The target is the Holliday junction branch migration complex subunit RuvA from Listeria innocua serovar 6a.

Target sequence: MYDYIKGIVKTITPEYIVVETGQIGYQIITGNPFSFQRLEGTEAQVFLYQHVREDNISLFGFQSTEERYLFKKLLSVSGIGPKSALAIIASGDVVPLITAIESEDDVYLTKFPSVGKKTARQIILDLKGKLADVVASEIVYKAAENDIVTGLSPQLEEAVLALEALGYSTRELKKVIPKMAKENDLTSDAYIKLALRLMTK

Starting minibinder: SRFLRVHLRFLTAYEEMGPEEREAFIDEIAEYARENPDGRSLGNLVVFMRAGQDRIIRLAIRALRDIL

Structure prediction before any mutation:
């Protein structure tokens, strides 16, 4: 079973990308093919899930092992097919999705295409409490792979993690991080207070 | 800021508990968040508590006490 591919991003279509390695172009179905647009013509690593049907073999591609893990978990839920699982992952940050599952927020989950109330409850029933080990490792230290904390001082990074714990979204934090970073020598505690003042008025 | 007061209440209670009490309390917070639409922001808190991110939790408590 293929785990990942490293190769040149040759083609981008609305449904899939083509990664060429060893003179073979592999079609890789992804939830957001155009997110690879700036990588076109360059080498990329794509994590794979090989989906085998009786008369079809498909490669689903992810930019991280967390996204692939969540895809496999979602695909295991009755009523969730590969296209629905991709749409769920492609439409949001991993943290809000996992948060909704663990807090049993079925209303949030119904916002995804093809996810009705019954399917949202089934996702929660099947996955709540089964994401903890990956979530613990991936949420905290994936901040280092997330552009939001890349290049920030240790104190500012801790502050951003604390604000995420308080329920602030990546979008909200991206608005205030530049202003926080202008203050170079604050403690994590002081950065959190600064951010809260900026966001709560 | 009203949801921040709710966060501070849950975080403070969590910090005062031993390991065995914490797991049941986290489940209780998750239940509260599900039953209260405005409690949706508590979901991230549940994630960090289950991850054992005690340092991050302590930082959040300290900041909230100074602001609130």
């Amino acid at each position: 079973m293929y785990d990942y591919i490293k190769g040149i991003v040759k083609t981008i279509t609305p449904e899939y990308i083509v990664v060429e390695t060893g003179q073979i172009g592999y079609q890789i179905i992804t939830g957001n093919p155009f997110s690879f647009q700036r990588l076109e013509g360059t080498e990329a690593q794509v994590f794979l899930y090989q989906h085998v049907r009786e008369d079809n073999i498909s490669l689903f591609g992810f930019q991280s092992t967390e996204e692939r893990y969540l895809f496999k978990k979602l695909l295991s839920v009755s009523g969730i097919g590969p296209k629905s699982a991709l749409a769920i992952i492609a439409s949001g940050d991993v943290v809000p999705l996992i948060t909704a599952i663990e807090s049993e927020d079925d209303v949030y989950l119904t916002k995804f295409p093809s996810v009705g109330k019954k399917t949202a409850r089934q996702i929660i029933l099947d996955l709540k409490g089964k994401l903890a080990d990956v979530v613990a490792s991936e949420i905290v230290y994936k901040a280092a792979e997330n552009d939001i904390v890349t290049g920030l001082s240790p104190q500012l990074e801790e502050a951003v993690l604390a604000l995420e714990a308080l329920g602030y979204s990546t979008r909200e934090l991206k608005k205030v991080i530049p202003k926080m970073a202008k203050e170079n020598d604050l403690t994590s505690d002081a950065y959190i207070k600064l951010a809260l003042r900026l966001m709560t008025k | 800021s009203r949801f921040l007061r709710v966060h501070l209440r849950f975080l403070t209670a969590y910090e005062e508990m031993g390991p065995e009490e914490r797991e049941a309390f986290i489940d209780e917070i998750a239940e509260y968040a599900r039953e209260n639409p405005d409690g949706r922001s508590l979901g991230n808190l549940v994630v960090f508590m289950r991850a054992g991110q005690d340092r991050i939790i302590r930082l959040a408590i300290r900041a909230l006490r100074d602001i609130l």

Every structure and binding outcome below is a computed prediction, not a measurement.

## Mutant 1: L59I+A60L+R62K

On binder helix 4, Leu59 rests against target Glu158 and Ser188, Ala60 touches target Leu166, and Arg62 forms a salt bridge with target Asp189. This mutant's predicted affinity comes out ahead of the starting design's, making it the incumbent.

Ile59 additionally reaches target Asp189 and Ile192, Leu60 adds target Ala162, and Lys62 keeps the bridge. Fuller nonpolar packing probably helps, although the pose also shifts.

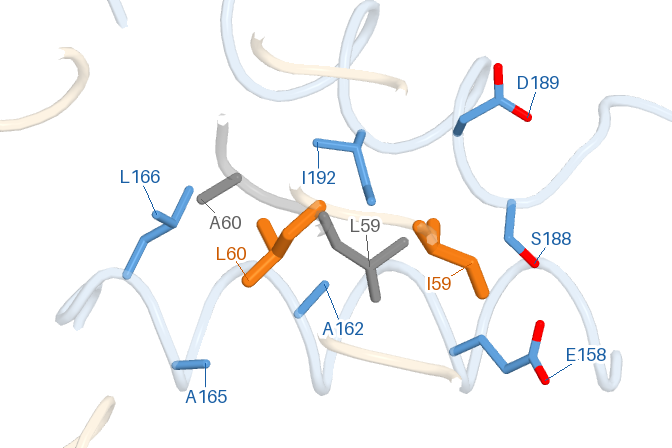
L59I+A60L near target Ala162, Leu166 and Ile192, with old side chains gray, new ones orange and target residues blue. Each close-up shows one of several predicted models, with close polar atoms joined by dashes; only those that persist from model to model count as bonds in the text.

## Mutant 2: I59L+L60A

These edits revert binder Ile59 and Leu60, whose target partners include Ile192 and Ala162, while keeping Lys62. The model reports impaired binding, so the incumbent stays.

The restored side chains give up the added contacts. This suggests that the Ile59/Leu60 pair matters, without telling us which member matters more.

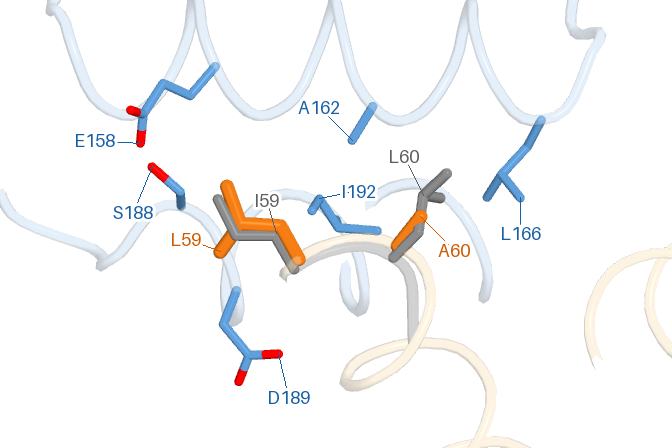
I59L+L60A near target Ala162, Leu166 and Ile192, with the old binder overlaid on the new pose.

## Mutant 3: G39M+Q53H+L68Q

Binder Gly39, Gln53 and Leu68 are loop residues with no persistent target contact. The mutant should bind slightly more tightly than the incumbent, and it takes over.

Of the new residues, only His53 even grazes the target, at Ala136. The pose shifts, and binder Arg34 gains a hydrogen bond to the backbone of target Ser103, so the small benefit may be indirect.

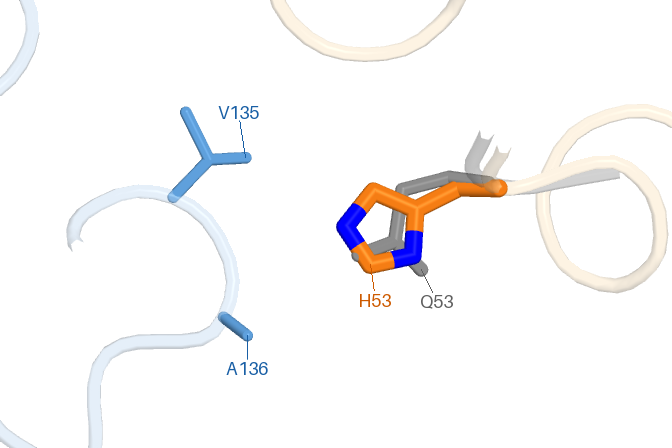
Q53H beside target Val135 and Ala136, with the old binder overlaid on the new pose.

## Mutant 4: L4P+E20G+A33S

Leu4 in binder helix 1 and Glu20 and Ala33 in helix 2 have no regular target partners. Against the incumbent, the predicted outcome is a loss, and the edits are dropped.

Ser33 just brushes target Ser103, while Pro4 and Gly20 stay unengaged. Proline and glycine both tend to destabilize helices, so the cost may lie in the binder's own fold.

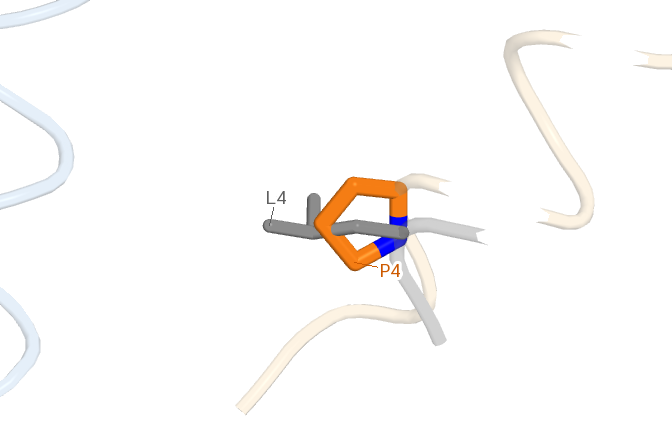
L4P, with no target residue near enough to draw.

## Mutant 5: A30S+R50D+A63R

Binder Ala30 (helix 2) touches target Ser103, Arg50 (helix 3) forms a salt bridge with target Glu102, and Ala63 (helix 4) sits against target Asp189 and Ile192. The mutant is predicted to bind far worse and is discarded.

No reliable binding arrangement emerges, so there are no new contacts to interpret. Plausibly, Asp50 repels target Glu102, or Arg63 is too large for a space that suits a methyl group.

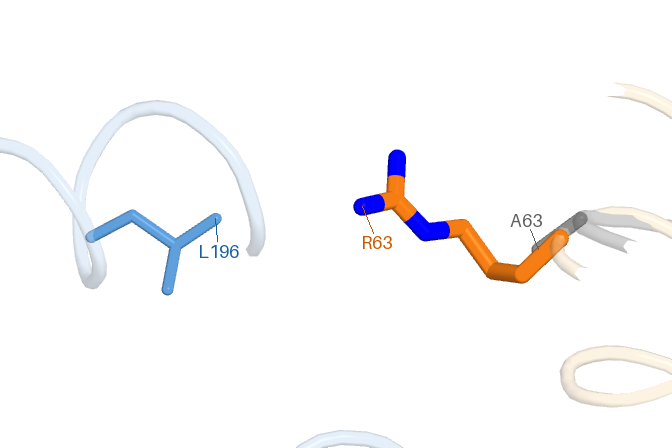
A63R near target Leu196, with the old binder overlaid on the new pose.

## Mutant 6: V47I+F48M+L60M

In binder helix 3, Val47 contacts target Ile98, Thr99, Glu102 and Val135, and Phe48 covers target Val135, Leu161, Glu164 and Ala165. Binder Leu60 meets target Ala162 and Leu166. Computed affinity comes out behind, so the incumbent stands.

Ile47 moves toward target Val95 and Ala136, and Met60 adds target Ala165, but Met48 retains only that alanine. Binder Leu45 also loses its backbone hydrogen bond to it. Losing the broad aromatic face is a likely cause, though it is not isolated here.

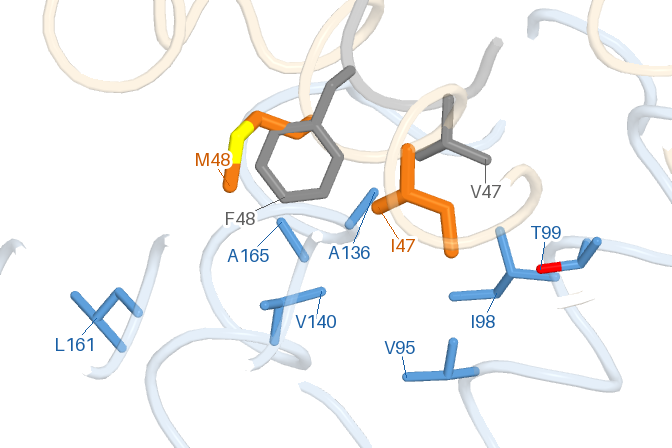
V47I+F48M among target Val95, Ile98, Ala136 and Ala165.

## Mutant 7: N44I+R50N

In binder helix 3, Asn44 hydrogen-bonds to the target's Thr99 and Glu164 backbone, while Arg50 pairs with target Glu102. The model indicates essentially unaltered binding, and the incumbent is kept.

Ile44 lies against target Val95, Thr99 and Ala165, and Asn50 only skims target Ala132. New nonpolar packing may offset the lost polar bonds, or those bonds may be worth little in competition with water.

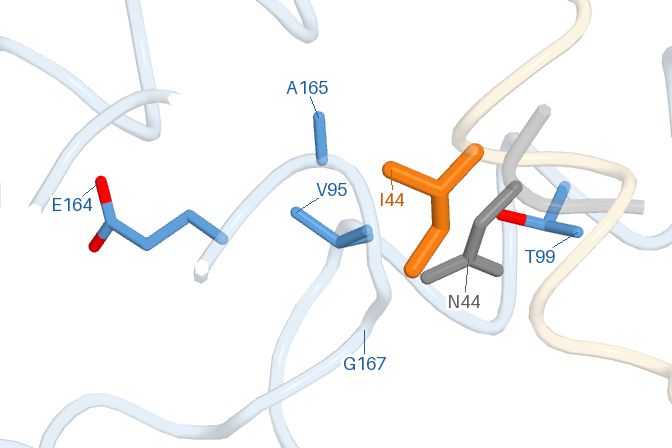
N44I among target Val95, Thr99, Glu164 and Ala165.

## Mutant 8: L45Y+F48W+I56V

Binder Leu45 shares a backbone hydrogen bond with target Ala165, Phe48 covers the neighboring patch, and Ile56 (helix 4) touches target Glu158, Leu161 and Ala162. This mutant should bind less tightly than the incumbent and is set aside.

Tyr45 keeps the contact but loses the hydrogen bond. Trp48 trades target Val135 and Glu164 for Tyr141, and Val56 reaches only target Ala162. The larger rings may unseat helix 3, while valine probably leaves space unfilled.

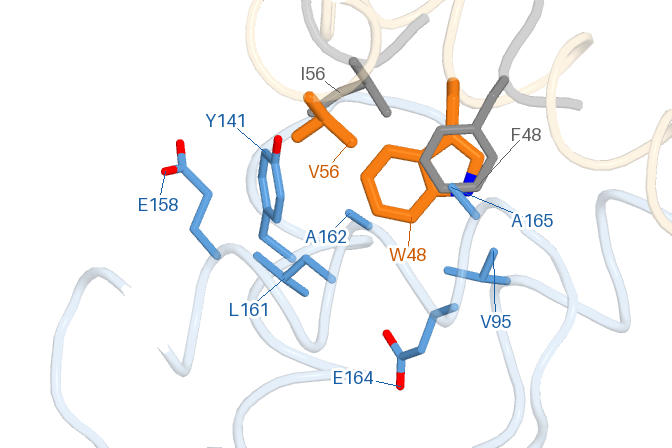
F48W+I56V near target Tyr141, Leu161, Ala162 and Ala165.

## Mutant 9: R50N+I59M+K62L

Binder Arg50 and Lys62 form salt bridges with target Glu102 and Asp189 respectively, and Ile59 currently leans on target Glu158 and Ser188. The modelled outcome is a large loss, leaving the incumbent in place.

Both bridges disappear, although Leu62 still touches target Asp189, and Met59 keeps only target Ser188. R50N is tolerated alongside N44I in mutant 7, so suspicion falls mainly on the helix 4 edits, which thin the packing and put a greasy side chain beside a carboxylate.

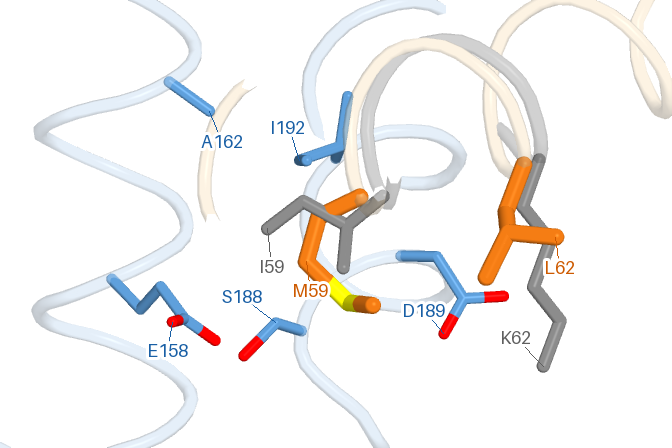
I59M+K62L near target Glu158, Ser188 and Asp189.

## Mutant 10: F3R+A24G

Phe3 in binder helix 1 makes only glancing contact with target Leu166, and Ala24 in helix 2 has no stable target partner. The mutant is predicted to bind better and becomes the incumbent.

Arg3 hydrogen-bonds to the target's Tyr168 and Leu166 backbone, and binder Leu4 and Leu64 settle against that leucine. A long hydrogen-bond donor seems to suit this spot better than a loosely engaged ring. Gly24 makes no lasting contact, but an indirect contribution remains possible.

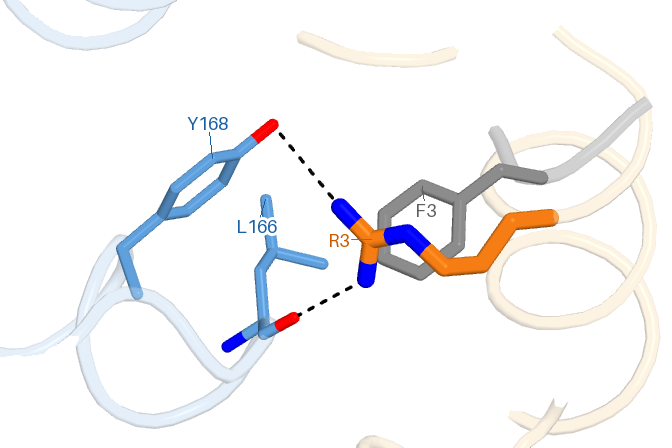
F3R beside target Leu166 and Tyr168.

## Mutant 11: E16A+G18S+H53M

Binder Glu16 (helix 1) and Gly18 (a loop) lack consistent target contacts, while His53 grazes target Ala136. Predicted affinity comes out about even, so the incumbent remains.

Ala16 and Ser18 stay unengaged, and Met53 brushes target Ile139. Exchanging one marginal contact for another probably changes little.

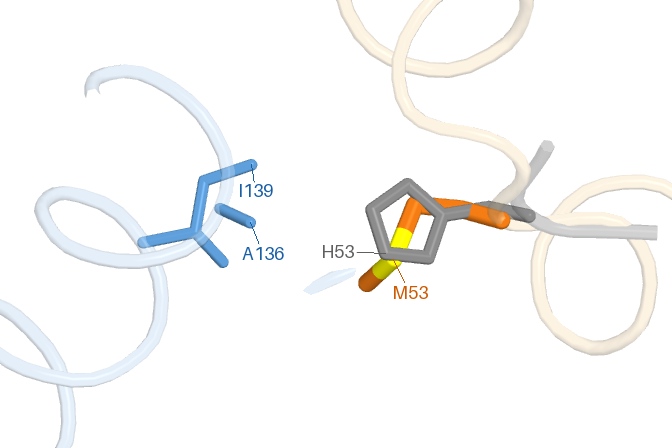
H53M near target Ala136 and Ile139.

## Mutant 12: H7Y+N44K+F48I

Binder His7 (helix 1) touches target Leu166, Asn44 hydrogen-bonds to target Thr99 and Glu164, and Phe48 now spans target Ile139, Leu161, Glu164 and Ala165. The model points to impaired binding, and none of the edits is kept.

Tyr7 gains a hydrogen bond to the backbone of target Leu166, but Lys44 contacts only target Val95, and Ile48 only target Val135. The losses on helix 3 apparently outweigh the new bond.

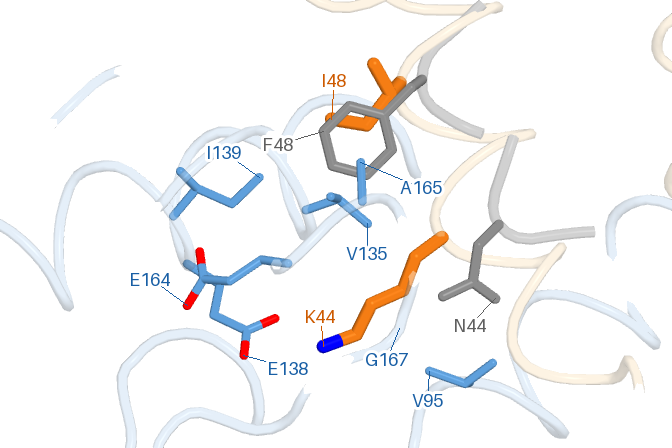
N44K+F48I among target Val95, Val135, Glu164 and Ala165.

## Mutant 13: R3V+R34L+I59H

Binder Arg3 hydrogen-bonds to target Leu166 and Tyr168, Arg34 (helix 2) engages target Ser103 and Glu104, and Ile59 fits among target Glu158, Ser188, Asp189 and Ile192. The mutant is expected to bind far less tightly than the incumbent and is rejected.

Val3 disengages, His59 keeps only target Ser188 and Asp189, and in a shifted pose Leu34 lands on a different target patch around Pro14 and Phe34. Removing polar anchors while disturbing helix 4 probably undermines the original fit, so new contacts alone need not signal progress.

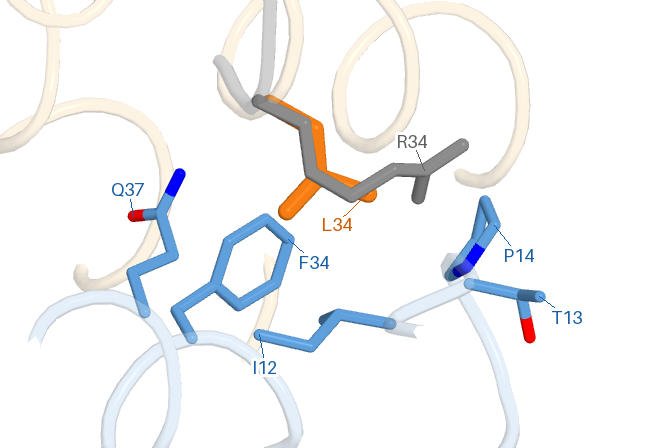
R34L near target Ile12, Pro14 and Phe34, with the old binder overlaid on the new pose.

## Mutant 14: F48I+R55Y+I67W

Binder Phe48 covers the patch around target Leu161, while on helix 4 Arg55 forms a salt bridge with target Glu158 and Ile67 touches target Lys193. The computed outcome is a loss, so the incumbent holds.

Ile48 keeps only target Ala165, Tyr55 touches target Glu158 without a charge pair, and Trp67 moves to target Leu196 and Arg197. Reduced coverage at position 48 and the missing bridge are both plausible causes.

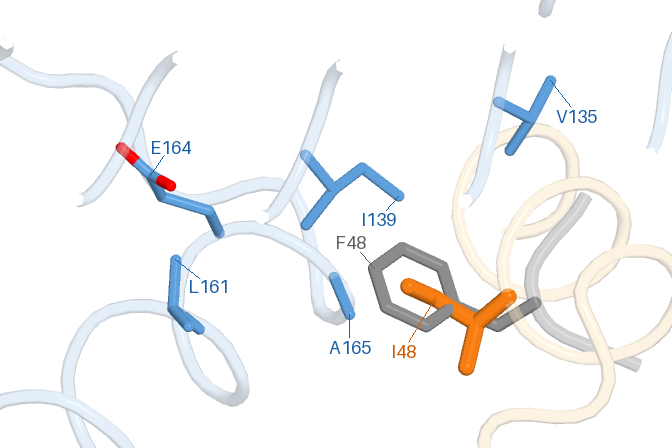
F48I near target Ile139, Leu161, Glu164 and Ala165.

## What the predictions favor

The best design is mutant 10, carrying F3R+A24G+G39M+Q53H+L59I+A60L+R62K+L68Q. It is predicted to bind far better than the start, with moderate confidence in the modelled interface.

Final sequence: SRRLRVHLRFLTAYEEMGPEEREGFIDEIAEYARENPDMRSLGNLVVFMRAGHDRIIRILIKALRDIQ

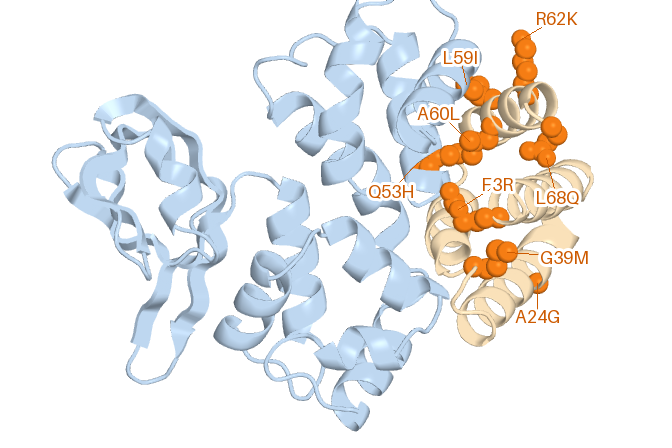
The final complex, with the target pale blue, the binder pale orange and side chains that differ from the start as orange spheres.

The predictions favor close nonpolar packing of binder helices 3 and 4 over target Leu161, Ala162, Ala165, Leu166 and Ile192. On the binder, that means Phe48 and branched aliphatic side chains at 56, 59 and 60, with the Ile59/Leu60 pair best supported. Every mutant replacing Phe48 fares worse, though each carries other edits too.

Around that core, they favor a hydrogen-bond donor such as binder Arg3 facing target Leu166 and Tyr168, and positive charges at binder positions 34, 55 and 62 facing target Glu104, Glu158 and Asp189. Binder Asn44 and Arg50 can be exchanged together for isoleucine and asparagine, and loop position 53 looks tolerant.

The grouped edits argue against lysine at binder position 44, an acid at 50, bulk at 63, proline in helix 1, and anything that thins the packing at 48, 56 or 59.